A tyrosine sits partway along a beta strand of the target, a Bro-N domain-containing protein from a termite gut metagenome. That strand, with nearby helices and loops, forms the site addressed here by a nanobody.

The target's sequence: MKTTEKGRLSITTDRNNKQVVVFQPINNTIWMNRNELCELFGVYMQATNVAIDAIFKAKIFRVEDVCKCQRHVKGNRINYDITEVNLDVVVAMAFHLDSPNAMLLRKWFMEQLMRPKRIDFSLLNTTQNYSLN

The starting nanobody: QVQLVESGGGLVQAGGTLKLSCAASGSIFGIILMAWYRQAPGKQRELVASIDDDGNTNYADSVKGRFTISKDNAENTLYLRMNSLKPEDTAVYYCKALQRRVLRFVEYWGQGTQVTVSS

Modelled complex:
């Protein structure tokens, strides 16, 4: 029985050598470790670490909200080792990194935001077209 | 690798003033938050006040207007000025520092300093 579901975000290549984004969130997010981030963005570990560092220095996220950590207590010292980051950090990384994969992801994210809302013809066929009196 | 040493605790009468100090030493680069916590006997440790590396402060409701947190960046020392002390402020006061490293956060705690407020 599965104990944790991470979701999926990846870039794959279709039959025509066109890159496509696969996005399968769980609970409206995904969780990725550093190796997965390197593969996603097509960058090596140093670039990944620098991007994550810059994002946390910007103080736009609370760490407890966007990270999974492994906690280690030794006396009066508690280490929180970041093992995974969530979708919020991944989106921020896409706008921080300058790689072909980061550019593709940025365009894809913007495309998802701009998708038209479907219109239900049954709602449009009502005689009520006003929100105000 | 960060050491926190609190001082300035003691016995004081109600209405009095104390100033707590917490000297930070060692590998102090990357400290992003420092805070005072307190623990009264039989109670859980609670946040009293915090200050981040931009100077933004936060206070527990029970101490607002009476306590002031500040930091001397040149001396790497955190302060808590406590005015209008009440018996319910009696507790062990602990200094905390949060350090950010690449893909790691580290919490450091001091040993604590006793504050006792008598009637």

Nothing here is measured: the structures are computed, and each change's effect is inferred from how a model rates the predicted interface. Residues are numbered sequentially along each chain, not by an antibody scheme.

At the start, the binder's CDR3 residues Leu103, Phe105 and Glu107 form backbone hydrogen bonds with target Ile82, Tyr80 and Ile78, respectively. Binder Arg100 and Arg104 make salt bridges to target Asp53 and Asp81, while the binder's own Asp53 and Asp54, in CDR2, pair with target Lys59. This design is the current lead until another scores above it.

## Round 1

What happens with D52S in CDR2, plus V102T and L103I in CDR3? The design scores below the start. Binder position 52 loses its faint contact with target Lys59, and position 102 moves from target Asn49 to Asp53. Ile103 gains target Asn49 but loses both packing and the backbone hydrogen bond with Ile82. That lost strand pairing may be the cost, although binder Phe105 gains packing against target Tyr80.

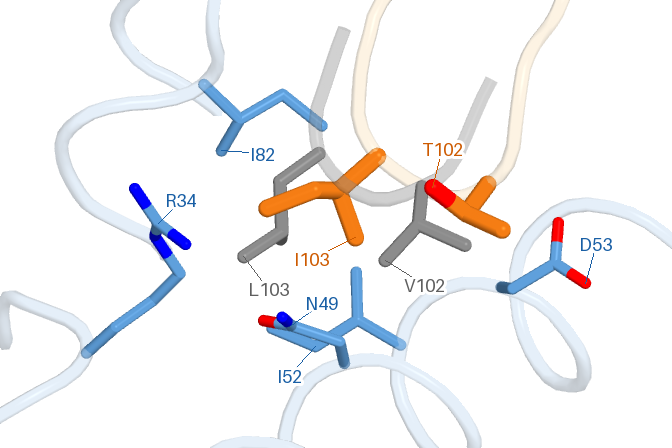
L103I and V102T near target Arg34, Asn49, Ile52, Asp53 and Ile82, with old side chains gray, new ones orange and target residues blue. These views use one predicted model apiece and draw its polar contacts as dashes; only those that persist from model to model count as bonds in the text.

## Round 2

How do D53E, L103F and E107S fare? They score far below the start, leaving no reliable model of the complex. Together they lengthen a partner of target Lys59, put a bulky ring where leucine meets target Arg34, Ile52 and Ile82, and remove the glutamate that hydrogen-bonds to target Tyr80. Any of these could be responsible.

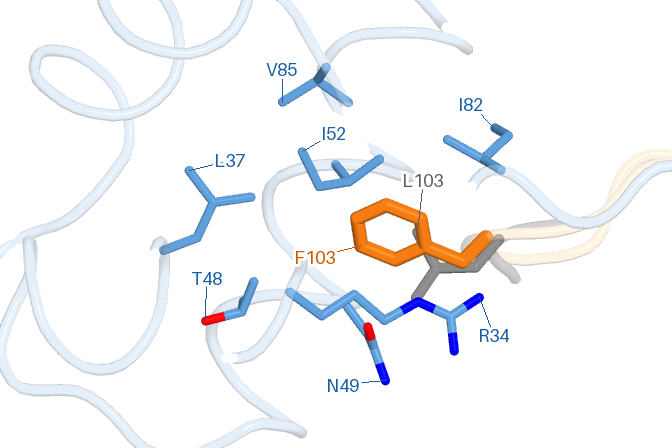
L103F among target residues including Arg34, Asn49, Ile52 and Ile82.

## Round 3

And D54Q, L103K and Y108D? This set scores below the start. Binder Asp108 gains a salt bridge to target Arg77, but Gln54 gives up the one to Lys59. Lys103 keeps its backbone bond while losing hydrophobic packing with target Ile52 and Ile82. Repulsion may also count, since Lys103 lies against target Arg34 and binder Arg101 now approaches Arg77.

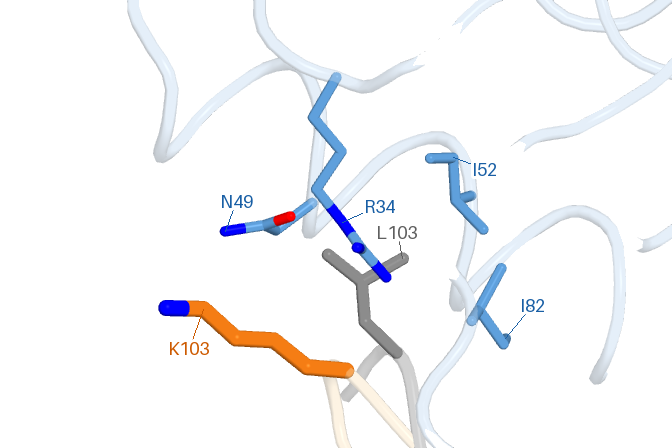
L103K beside target Arg34, Asn49, Ile52 and Ile82.

## Round 4

What about D54E, L98F and L103I? The result scores above the start and becomes the current lead. Binder Glu54 still pairs with target Lys59, and Phe98 reaches target Tyr80, where leucine has no lasting contact. Ile103 trades packing on target Ile82 for Asn49, this time keeping the backbone bond. Binder Val102 and Glu107 add packing against target Asp53 and Ile78. The meeting of aromatic rings plausibly helps, but no change is tested alone.

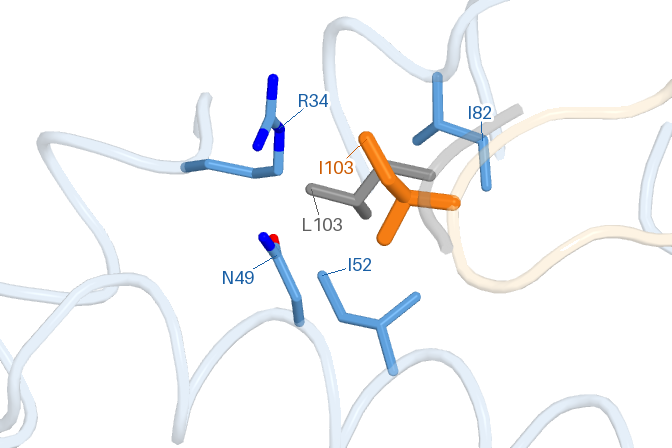
L103I beside target Arg34, Asn49, Ile52 and Ile82.

## Round 5

Where do I28T and I32E in CDR1, with R101L in CDR3, leave the design? It scores far below the current lead, and its placement becomes uncertain. None of the replaced residues steadily touches the target, so the contacts do not explain the drop.

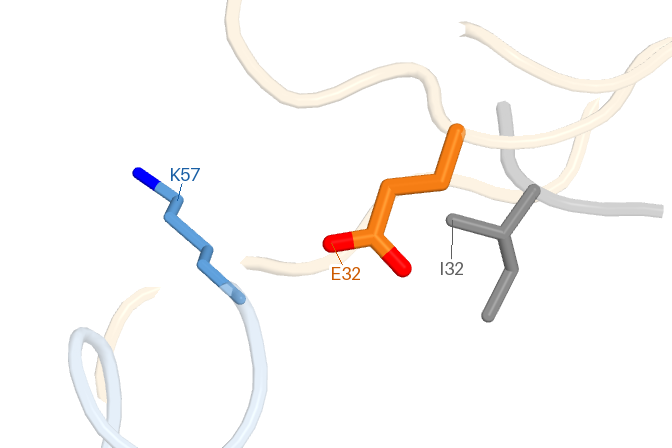
I32E near target Lys57.

## Round 6

What follows from D53N and V106G? The pair scores far below the current lead, with no dependable binding geometry. Asparagine removes a charge that pairs with target Lys59, and glycine removes a side chain resting on target Arg77. Glycine also makes a backbone more flexible, which may unsettle the stretch of CDR3 paired with the target's strand.

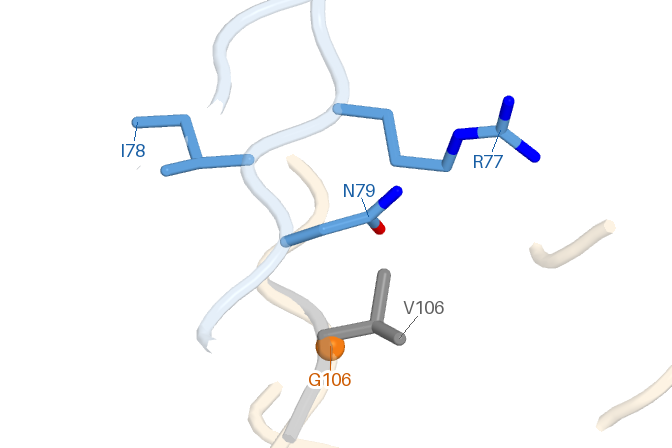
V106G laid onto the earlier design's pose, beside target Arg77, Ile78 and Asn79.

## Round 7

What if I32E and R101L come with N56D in CDR2? This version scores below the current lead. Binder positions 32 and 56 still lack steady contacts, and Leu101 only grazes target Asp53. Elsewhere, binder Phe98 and Glu107 lose their packing on target Tyr80 and Ile78. The drop is smaller than in round 5, suggesting that either I28T hurts there or N56D compensates here.

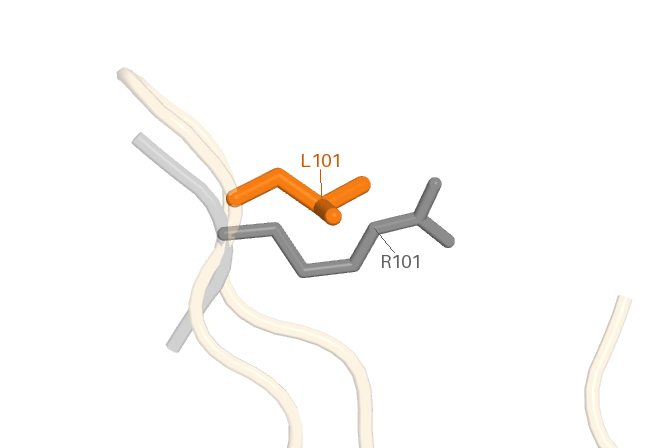
R101L, with no target residue close enough to be drawn.

## Round 8

How does the design respond to E54D and I103V? It scores above the current lead and replaces it, differing from the start only by L98F and L103V. Both side chains shrink by one carbon. Binder Asp54 keeps the salt bridge to target Lys59, and Val103 keeps the packing on target Arg34, Asn49 and Ile52 and the backbone bond to Ile82. These unchanged contacts leave the gain unexplained.

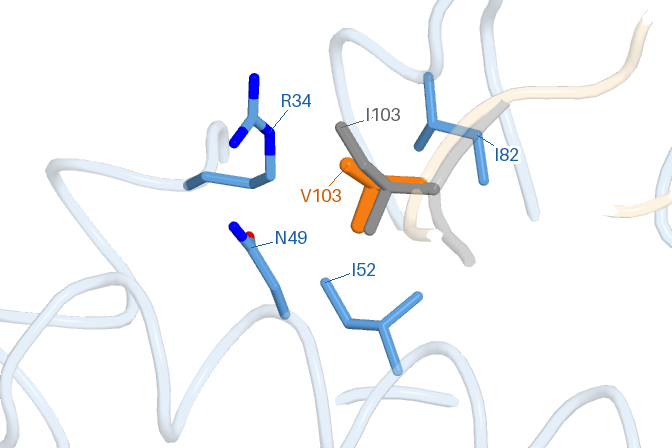
I103V beside target Arg34, Asn49, Ile52 and Ile82.

## Round 9

What comes of I32E, L33S and V103I? Together they score below the current lead. Ile103 makes the same contacts as valine, and neither CDR1 position steadily engages the target before or after. Binder Phe98 and Glu107 again lose packing on target Tyr80 and Ile78. Perhaps replacing two hydrophobic neighbors with polar ones alters how CDR3 is supported.

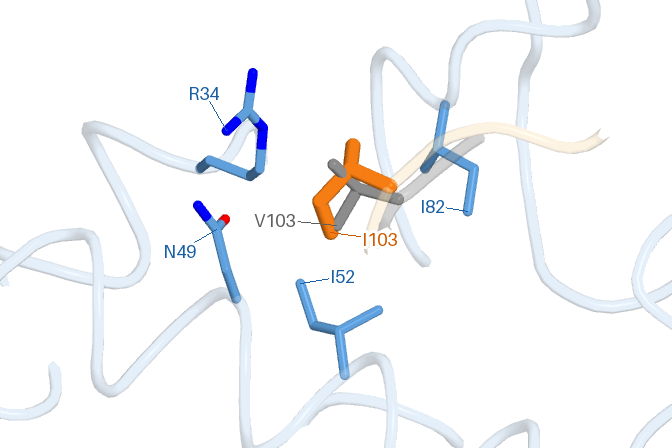
V103I beside target Arg34, Asn49, Ile52 and Ile82.

## Round 10

How do R101N, F105Y and E107D compare? They score far below the current lead, and the binder cannot be placed with confidence. Its Arg101 only brushes the target beforehand, but Phe105 lies against target Val63 and Ile82, and Glu107 against Ile78 and Tyr80. A hydroxyl may suit the first, hydrophobic patch poorly, while a shorter acid may fall short of the second.

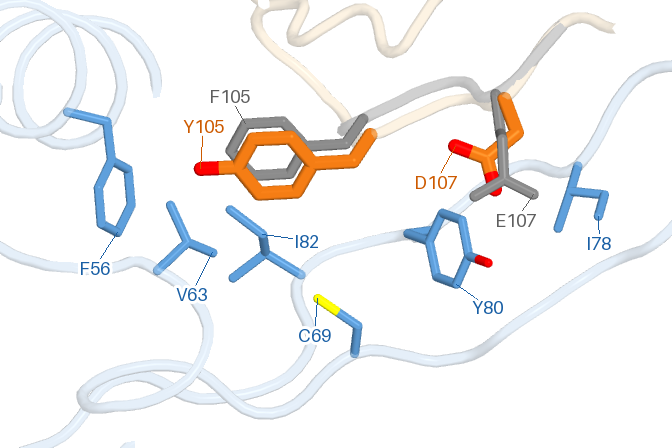
F105Y and E107D laid onto the earlier design's pose, near target Phe56, Val63, Ile78, Tyr80 and Ile82.

## Round 11

What do the adjacent changes R104Y and F105L bring? A design that scores far below the current lead, without a trustworthy pose. Tyrosine cannot reproduce the salt bridge from binder Arg104 to target Asp81, and leucine offers less surface than phenylalanine to target Val63 and Ile82. Either loss could matter.

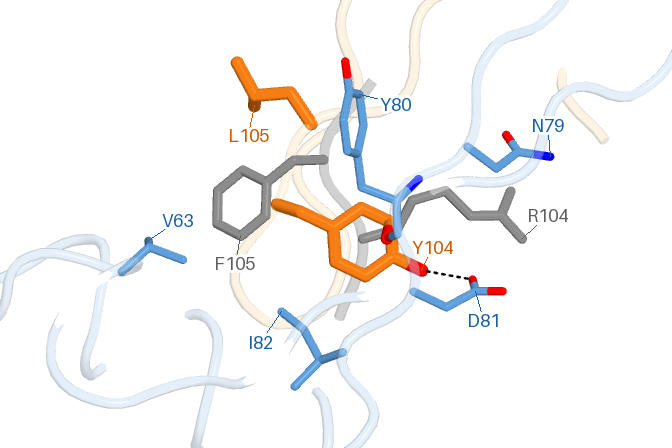
F105L and R104Y near target Val63, Asn79, Tyr80, Asp81 and Ile82.

## Round 12

And R100G, F105S and Y108E together? These score far below the current lead, leaving the arrangement of the complex unresolved. Glycine deletes the arginine side chain that pairs with target Asp53 and leans on Phe56 and Lys57. The other changes remove the rings lying against target Val63, Ile82 and Arg77. So much lost surface probably explains the fall, though the shares cannot be separated.

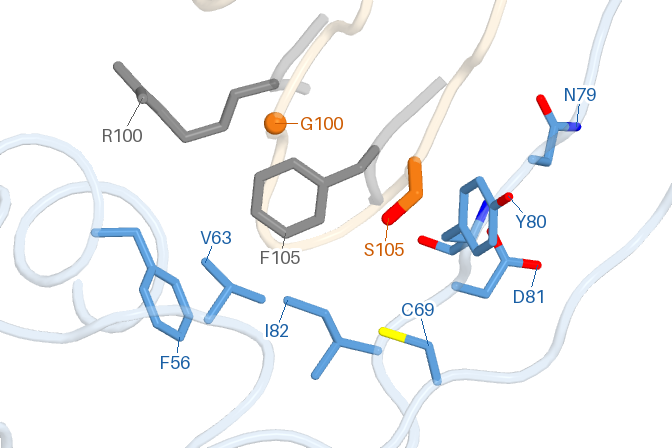
F105S and R100G laid onto the earlier design's pose, with target residues including Phe56, Val63, Tyr80 and Ile82.

## Round 13

What is the effect of R100E with E107D? The variant scores far below the current lead and yields no reliable pose. Reversing the charge at binder position 100 would set an acid against target Asp53, turning attraction into repulsion. However, E107D shortens a side chain lying on target Ile78 and Tyr80 and also features in round 10, so it remains a suspect.

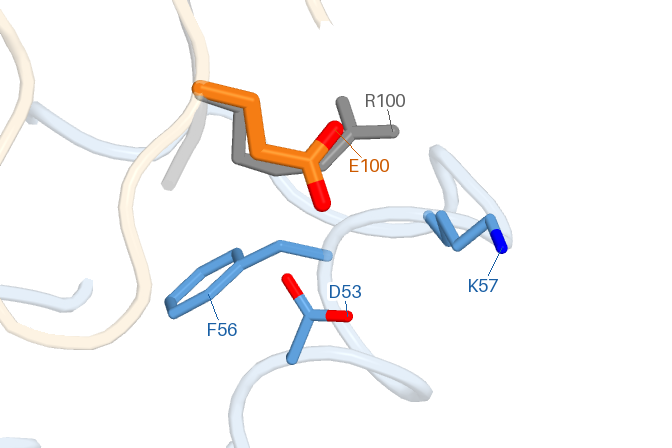
R100E laid onto the earlier design's pose, near target Asp53, Phe56 and Lys57.

## Round 14

Where do D53Y, R100D and V103I land? They score far below the current lead. Binder Tyr53 loses the salt bridge to target Lys59, and Asp100 sits near the like charge of target Asp53, without arginine's packing on Phe56 and Lys57. Ile103 keeps its backbone bond but leaves target Ile52. The two broken charge pairs seem the likeliest cause.

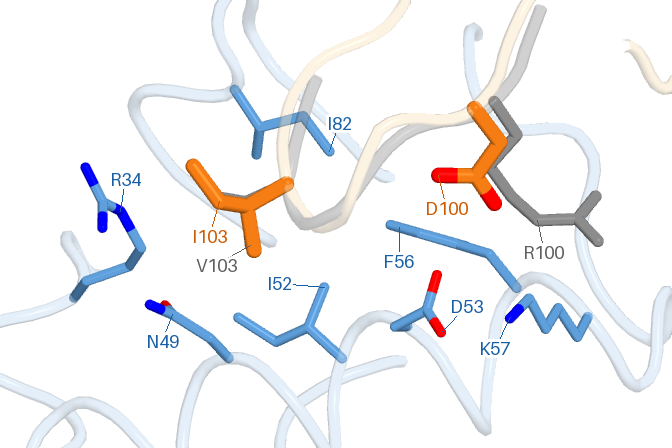
V103I and R100D among target Arg34, Asn49, Ile52, Asp53, Phe56, Lys57 and Ile82.

## Round 15

What happens when F105Y adds a hydroxyl and Y108F removes one? The design scores far below the current lead. Binder Tyr105 keeps phenylalanine's contacts and adds packing on target Tyr80, while Phe108 still rests on target Arg77, so the contacts give no clear reason. One possibility is the cost of taking a hydroxyl out of water and placing it near target Val63 and Ile82.

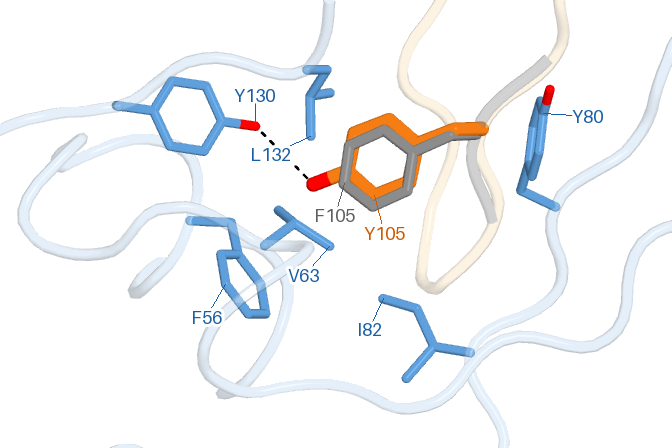
F105Y among target residues including Phe56, Val63, Tyr80 and Ile82.

## Round 16

How about V103S with Y108K? This pair scores far below the current lead, and the binder shifts on the target. Ser103 retains the backbone bond to target Ile82 but loses valine's packing on Arg34, Asn49 and Ile52. Lys108 touches target Asn76 and Arg77, putting a positive charge where a ring lay beside the arginine. Lost packing and repulsion may both contribute.

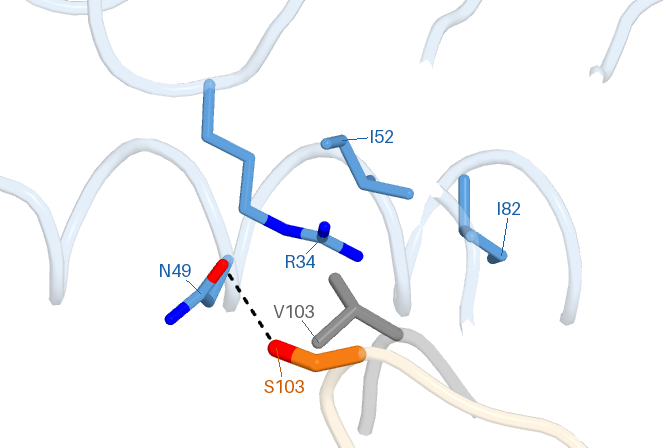
V103S beside target Arg34, Asn49, Ile52 and Ile82.

## Round 17

What results from G30N, I32E and V103I? The combination scores above the current lead and is carried forward. Binder Asn30, like glycine, has no steady target contact, while Glu32 now just reaches target Phe56 and Lys57. Ile103 loses packing on target Ile52, as does Phe98 on Tyr80, but Val102 gains a backbone hydrogen bond to target Asp53. Round 9 differs only in having L33S instead of G30N, so keeping Leu33, gaining Asn30 or both appear to matter, presumably indirectly.

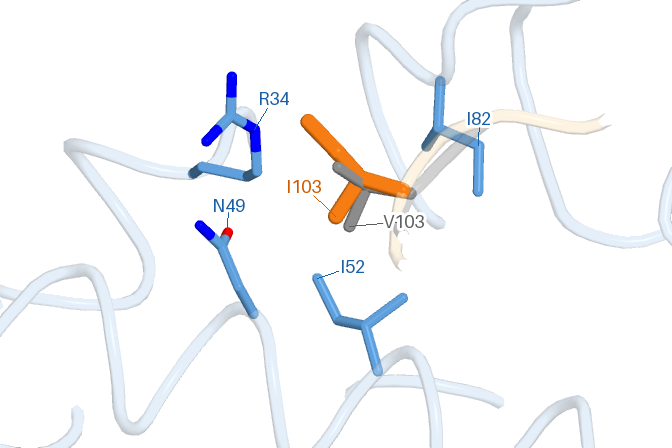
V103I beside target Arg34, Asn49, Ile52 and Ile82.

## The resulting design

The round 17 design is the best overall. With G30N, I32E, L98F and L103I, it scores far above the start, and its interface is confidently predicted.

Its sequence: QVQLVESGGGLVQAGGTLKLSCAASGSIFNIELMAWYRQAPGKQRELVASIDDDGNTNYADSVKGRFTISKDNAENTLYLRMNSLKPEDTAVYYCKAFQRRVIRFVEYWGQGTQVTVSS

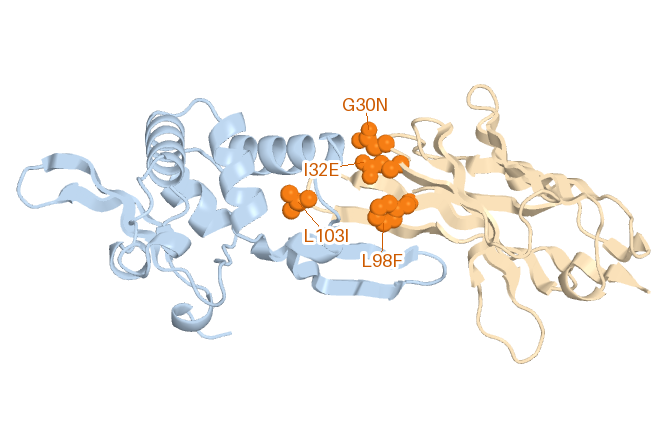
The whole final complex, with the target pale blue, the binder pale orange and side chains that differ from the start as orange spheres.

## What this target wants

The predictions favor a binder that runs along the target's strand, with backbone hydrogen bonds from positions 103, 105, 107 and 109 to target Ile82, Tyr80, Ile78 and Asn76. At binder position 103, they favor a branched hydrophobic residue, valine or isoleucine depending on its company, against target Arg34 and Asn49. Every lead keeps Phe105 against target Val63 and Ile82, Glu107 on Tyr80, and Val106 and Tyr108 on Arg77.

Around this core, the predictions favor complementary charges: binder Arg100 and Arg104 for target Asp53 and Asp81, and acids at binder positions 53 and 54 for target Lys59.

Because changes always come in groups, the warnings are inferences. The predictions disfavor designs that break those charge pairs, replace Phe105 even with tyrosine, shorten Glu107, put glycine at 106, replace Tyr108, or make position 103 polar, charged or aromatic. They also call for care with the binder's Ile28 and Leu33, which may matter without steadily touching the target.